# Mutating a nanobody against stage V sporulation protein S

The target is stage V sporulation protein S, from the Terrabacteria group.

Target sequence: METLRVSGKSRPNAVAGAIAALIRTEGQLEVQAIGPAAVNQAVKALAIARSYLEGDHLDLTAQPAFVKLDLESEERTALKFVVLAHTPVR

Starting nanobody, numbered sequentially along its chain: EVQLVESGGGLVQPGRSLTLSCAASGFTSSINAMGWYRQAPGKQRELVAAISSSFTYYADSVKGRFTISRDNAKNSIYLQMNSLRPEDTALYYCAAIEYGSGFKKYWGQGTQVTVSS

All structures and binding effects here are computed, and none has been checked by experiment.

## 1. Positions 32, 99 and 100

This nanobody mutant has aspartate in place of Asn32 (CDR1), tryptophan in place of Tyr99 and leucine in place of Gly100 (both CDR3). Tyr99 rests against target Arg24, Asp56 and Leu58, Gly100 grazes target Thr87, and Asn32 has no steady partner.

Predicted affinity is essentially unchanged, so the starting design remains the reference. Trp99 keeps tyrosine's contacts and hydrogen-bonds to the target's Asp56 backbone, while framework Tyr37 loses its bond to target Thr25.

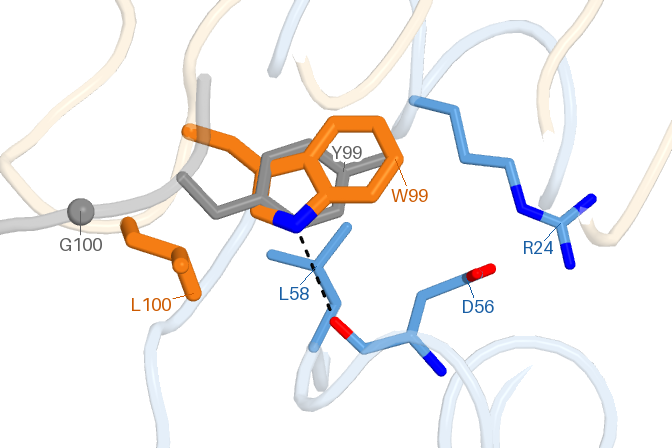
Trp99 and Leu100 (orange) replace the old residues (gray) near target Arg24, Asp56 and Leu58 (blue). Here and below, any dashes link polar atoms that lie close in one sampled model; the text counts only contacts that most of the models share.

## 2. Positions 32, 97 and 103

Aspartate in place of Asn32 joins leucine in place of Ile97 and isoleucine in place of Phe103. In CDR3, Ile97 touches target Thr25, and Phe103 covers target Arg24, Glu26 and Gly27.

Predicted affinity is lower. No reliable binding pose emerges; the reshaped side chains may fit the target helix's end poorly.

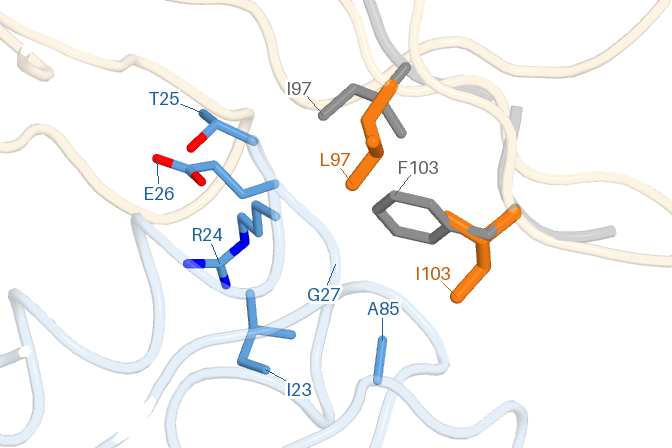
Isoleucine replaces Phe103 and leucine replaces Ile97 near target Arg24, Thr25 and Glu26.

## 3. Positions 32 and 103

Aspartate again replaces Asn32, now with lysine in place of Phe103, the ring beside target Glu26.

The pair is expected to hurt binding. The pose is uncertain, possibly because aromatic packing is lost.

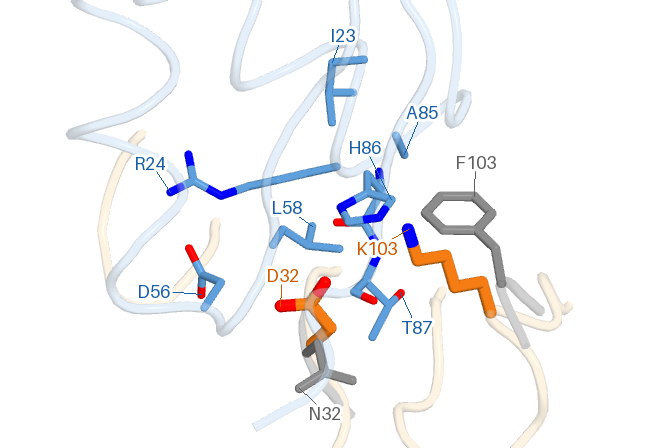
Lys103 and Asp32, overlaid on the reference pose, with target Arg24, Asp56 and Leu58.

## 4. Positions 53, 54 and 57

CDR2 receives tyrosine in place of Ser53, glycine in place of Ser54 and phenylalanine in place of Tyr57. Ser53 lacks steady contacts, Ser54 hydrogen-bonds to target Asp56, and Tyr57 lies against target Ala18 and Ala21.

These mutations are predicted to diminish binding. Without a dependable pose, the cause is unclear.

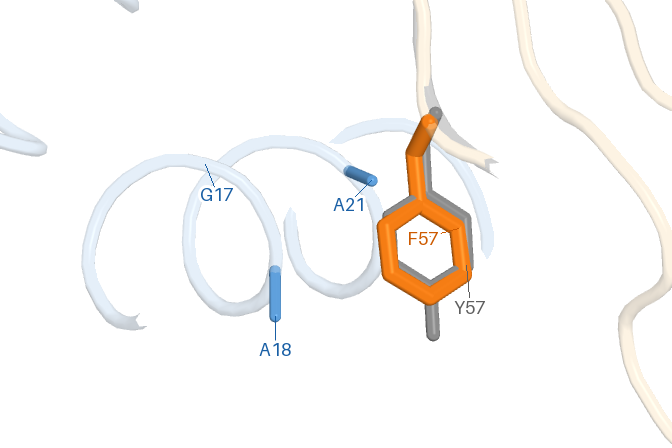
Phenylalanine in place of Tyr57, overlaid on the reference pose, near target Ala18 and Ala21.

## 5. Positions 33, 57 and 103

Glutamate replaces Ala33, which has no steady partner, while lysine replaces Tyr57 and serine replaces Phe103, both rings that touch the target helix.

Predicted affinity falls, and the nanobody cannot be placed confidently. Removing both rings plausibly sacrifices packing.

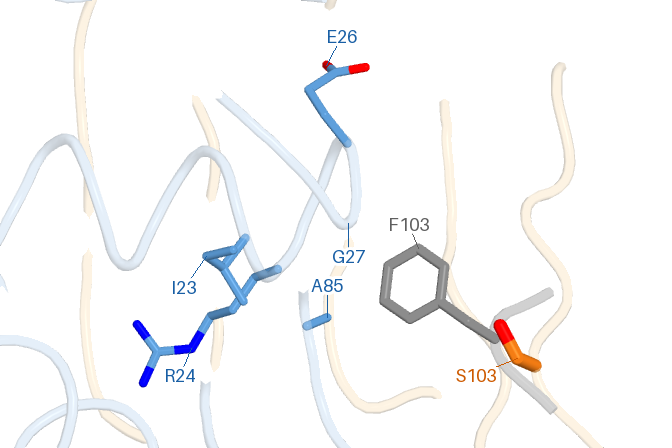
Serine in place of Phe103, overlaid on the reference pose, near target Arg24, Glu26 and Gly27.

## 6. Positions 99 and 100

This mutant carries tryptophan in place of Tyr99, beside target Arg24, Asp56 and Leu58, and leucine in place of Gly100, near target Thr87.

It is predicted to boost binding greatly and becomes the reference. Trp99 retains the packing, bonds to the target's Asp56 backbone and uses its own backbone to bond to target Thr87. Leu100 makes only glancing contacts, so the larger ring may matter more, though neither mutation is tested alone. Comparison with mutant 1 suggests that Asp32 cancels the gain in this setting.

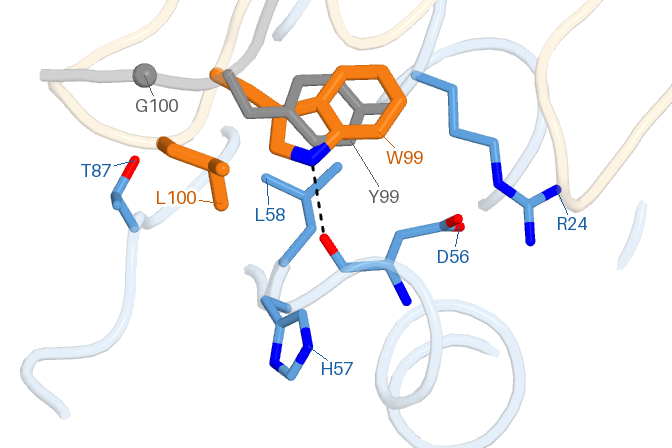
Tryptophan replaces Tyr99 and leucine replaces Gly100 near target Arg24, Asp56, Leu58 and Thr87.

## 7. Positions 99, 102 and 105

CDR3 takes proline in place of Trp99, alanine in place of Gly102 and threonine in place of Lys105. Like Trp99, Gly102 bonds through its backbone to target Thr87. Lys105 bonds to the target's Thr25 backbone and forms a salt bridge with its Glu26.

Predicted affinity is far lower, with no credible pose. Losing both the ring and the charge pair is a likely cause.

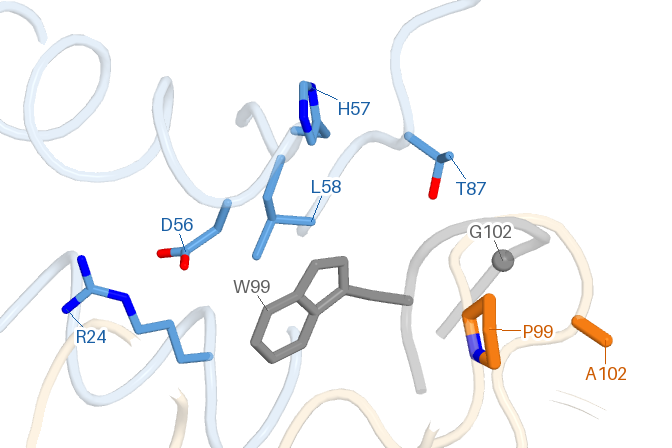
Pro99 and Ala102, overlaid on the reference pose, near target Arg24, Leu58 and Thr87.

## 8. Positions 55, 97 and 103

Asparagine replaces Phe55 (CDR2), threonine replaces Ile97 and methionine replaces Phe103. The old residues touch target Arg24, Thr25 and the Thr25–Gly27 stretch, respectively.

The combination is predicted to impair binding. In a shifted pose, Asn55 bonds to target Arg24 and Thr97 to the target's Thr25 backbone, but Met103 only skims the surface. Its looser packing, with hydrogen bonds lost from binder Tyr37 and Ser54, may outweigh the gains.

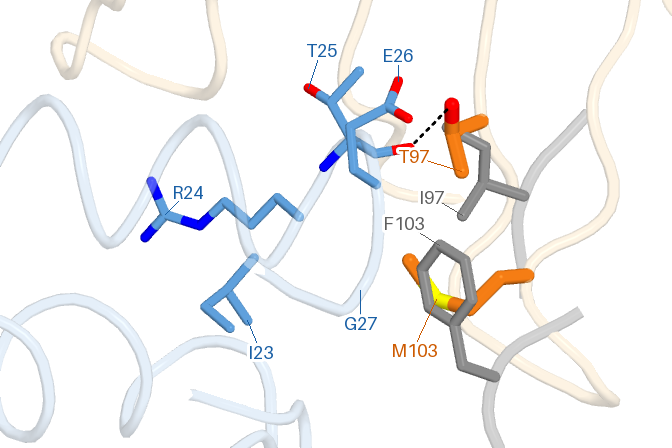
Methionine replaces Phe103 and threonine replaces Ile97 beside target Ile23 through Gly27.

## 9. Positions 32 and 55

Aspartate in place of the unengaged Asn32 accompanies asparagine in place of Phe55, which leans on target Arg24.

This is expected to hurt binding. Asn55 gains a bond to target Asp56, but Trp99 loses its own, and binder Tyr37 loses contacts. Asp32, still without a partner, could share the blame.

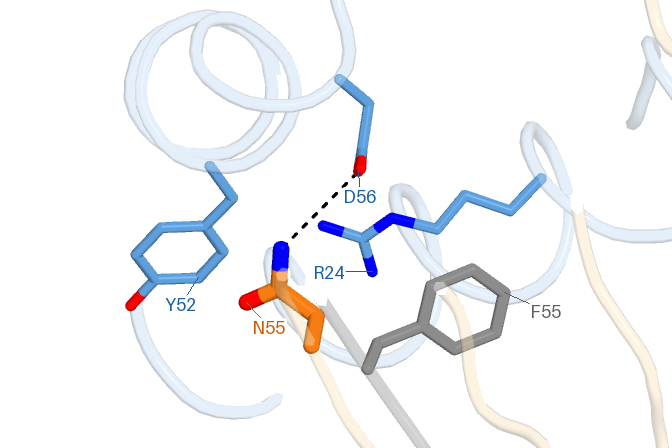
Asparagine replaces Phe55 near target Arg24, Tyr52 and Asp56.

## 10. Positions 33, 52 and 54

Glycine replaces Ala33, alanine replaces Ser52 (CDR2) and aspartate replaces Ser54. Only Ser54 has a steady contact, its bond to target Asp56.

Predicted affinity drops. The pose shifts and Ala52 meets target Arg24, but Asp54 finds no partner, perhaps because target Asp56 repels it.

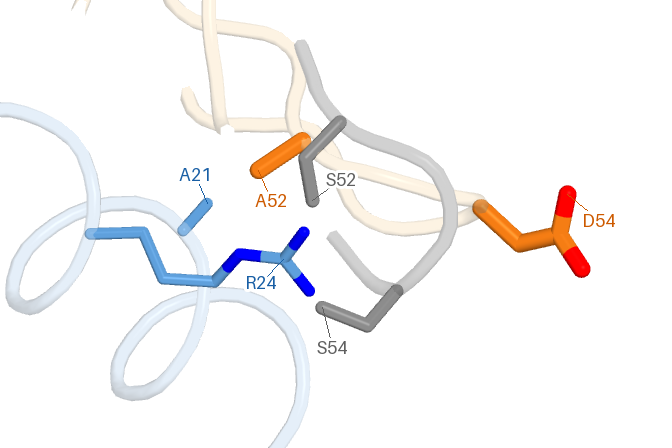
Ala52 and Asp54 with target Ala21 and Arg24, the old binder overlaid on the new pose.

## 11. Positions 55, 99 and 101

Tyrosine replaces Phe55, histidine replaces Trp99 and threonine replaces Ser101. Both old rings contact target Arg24, while Ser101 brushes target Thr87.

The set is predicted to diminish binding sharply. No trustworthy pose results; histidine may be too small and polar to stand in for tryptophan.

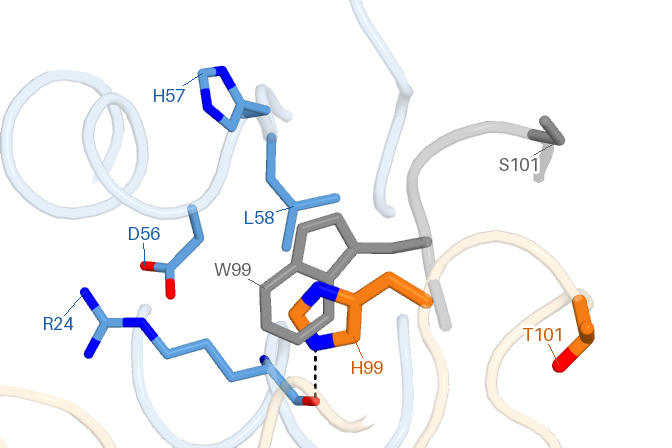
Histidine replaces Trp99 and threonine replaces Ser101 near target Arg24, Asp56 and Leu58.

## 12. Positions 55, 101 and 105

Glutamate stands in place of Phe55, beside target Arg24. Tyrosines replace Ser101, near target Thr87, and Lys105, the partner of target Glu26.

Predicted affinity is much lower, and the pose is unresolved. Tyrosine cannot preserve the salt bridge, which may contribute.

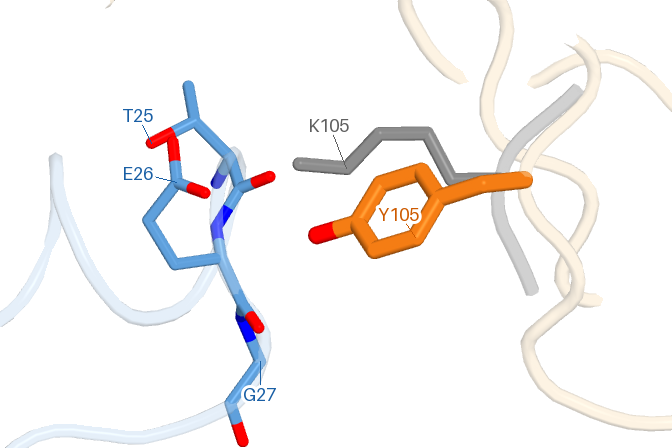
Tyrosine in place of Lys105, overlaid on the reference pose, near target Thr25, Glu26 and Gly27.

## 13. Positions 55, 100 and 102

Valine replaces Phe55, tyrosine replaces Leu100 and isoleucine replaces Gly102. Phe55 contacts target Arg24, Leu100 grazes target Asp56, His57 and Thr87, and Gly102 bonds to that threonine.

This is expected to hurt binding severely. No convincing pose appears; a branched residue replacing glycine might distort CDR3.

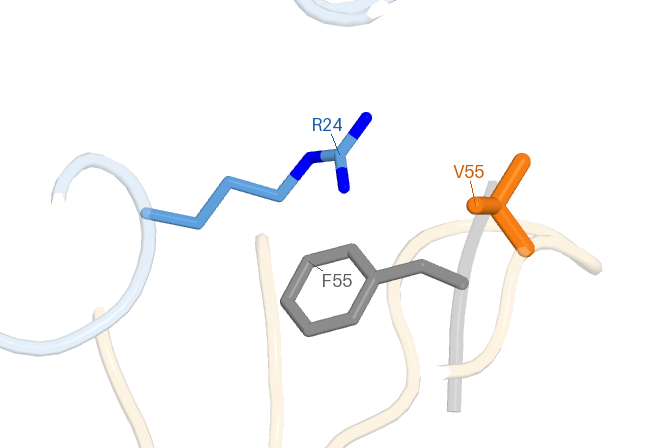
Valine replaces Phe55 beside target Arg24.

## 14. Positions 54, 97 and 103

This mutant has glycine in place of Ser54, threonine in place of Ile97 and lysine in place of Phe103. The old residues contact target Asp56, Thr25 and the Thr25–Gly27 stretch, respectively.

Predicted affinity is higher, making this the reference. Thr97 and Lys103 hydrogen-bond to the target backbone at Thr25 and Glu26, and a shifted pose brings binder Asn32 against target Arg24 and Asp56. Helix ends often expose carbonyls, which may suit these donors. Each mutation appeared earlier in an unfavorable combination, so context seems important.

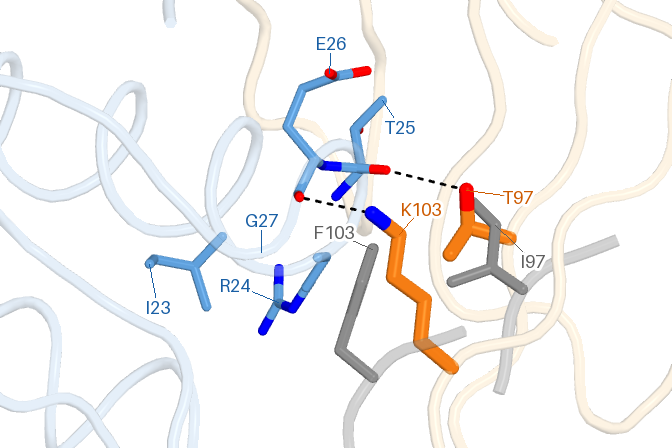
Lysine replaces Phe103 and threonine replaces Ile97 beside target Arg24, Thr25 and Glu26.

## 15. Positions 32, 33 and 52

Aspartate replaces Asn32, glycine replaces Ala33 and alanine replaces Ser52. All the old residues now contact target Arg24; Asn32 also bonds to target Asp56, and Ala33 touches target Thr25.

The mutations are predicted to improve binding and are carried forward. Ala52 rests against target Arg24, and Asp32 forms a salt bridge with it, despite the nearby negative charge of target Asp56. The earlier shift in pose probably gives aspartate a partner it previously lacked.

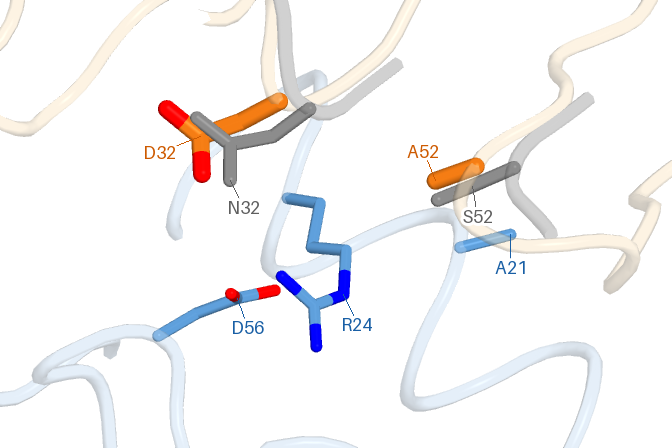
Aspartate replaces Asn32 and alanine replaces Ser52 near target Ala21, Arg24 and Asp56.

## 16. Positions 28, 53 and 55

Isoleucine replaces Thr28 (CDR1), glycine replaces Ser53 and asparagine replaces Phe55. Thr28 has no steady partner, Ser53 skims target Arg24 and Asp56, and Phe55 now lies against target Gly17 and Tyr52.

Predicted affinity falls steeply. Asn55 keeps the same neighbors, so the contacts do not explain the loss.

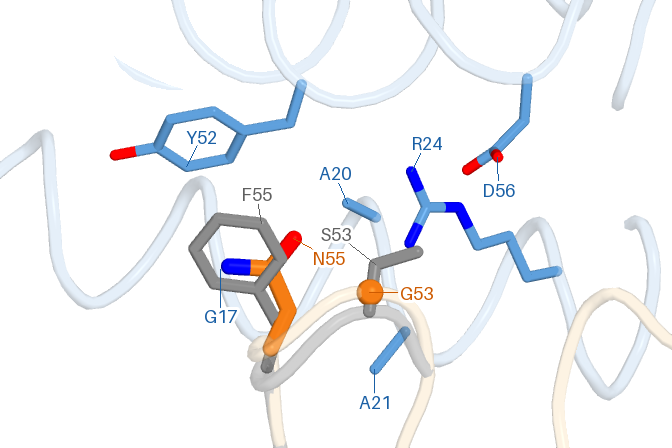
Asparagine replaces Phe55 and glycine replaces Ser53 near target Gly17, Arg24 and Tyr52.

## 17. Positions 50, 103 and 105

Serine replaces Ala50 (CDR2), which touches target Thr25. Phenylalanine replaces Lys103 and histidine replaces Lys105, both partners of target Glu26.

The set is predicted to impair binding greatly. The pose becomes unreliable, plausibly because the lysines' bonds and charges are lost.

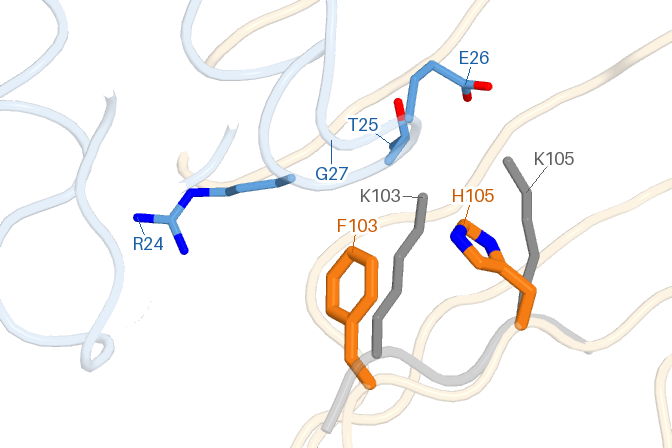
Phe103 and His105, overlaid on the reference pose, near target Thr25, Glu26 and Gly27.

## What the predictions favor

Mutant 15 is the best design, with predicted affinity far above the start and a confidently modeled interface.

Final sequence: EVQLVESGGGLVQPGRSLTLSCAASGFTSSIDGMGWYRQAPGKQRELVAAIASGFTYYADSVKGRFTISRDNAKNSIYLQMNSLRPEDTALYYCAATEWLSGKKKYWGQGTQVTVSS

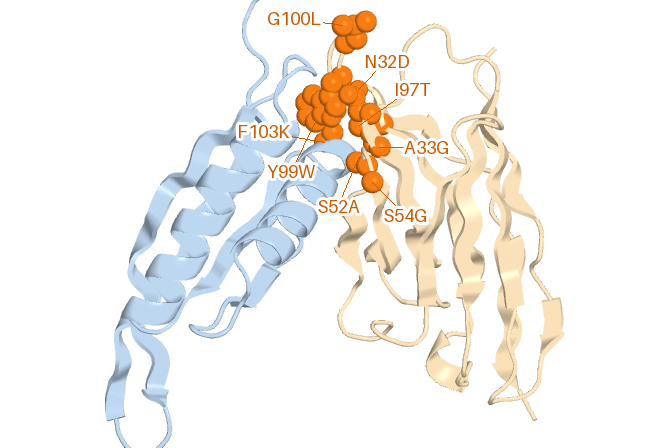
The final complex, with the target pale blue, the binder pale orange and side chains changed from the start as orange spheres.

The predictions favor a binder that grips the target's Arg24–Glu26 helix end. Hydrogen-bond donors at binder Thr97, Lys103 and Lys105 meet its backbone, while binder Lys105 and Tyr37 engage the side chain of target Glu26. A large aromatic, Trp99, covers target Gly27, Leu58, Ala85 and Thr87. Acidic Asp32 and small Ala52 accommodate target Arg24, and the binder's Phe55 and Tyr57 rings extend the packing.

The predictions argue against replacing binder Phe55, Tyr57, Trp99, Gly102 or Lys105, although those changes were only tried alongside others. They also discourage adding an acid without a positive partner: Asp32 features in a gain only once the pose brings it to target Arg24.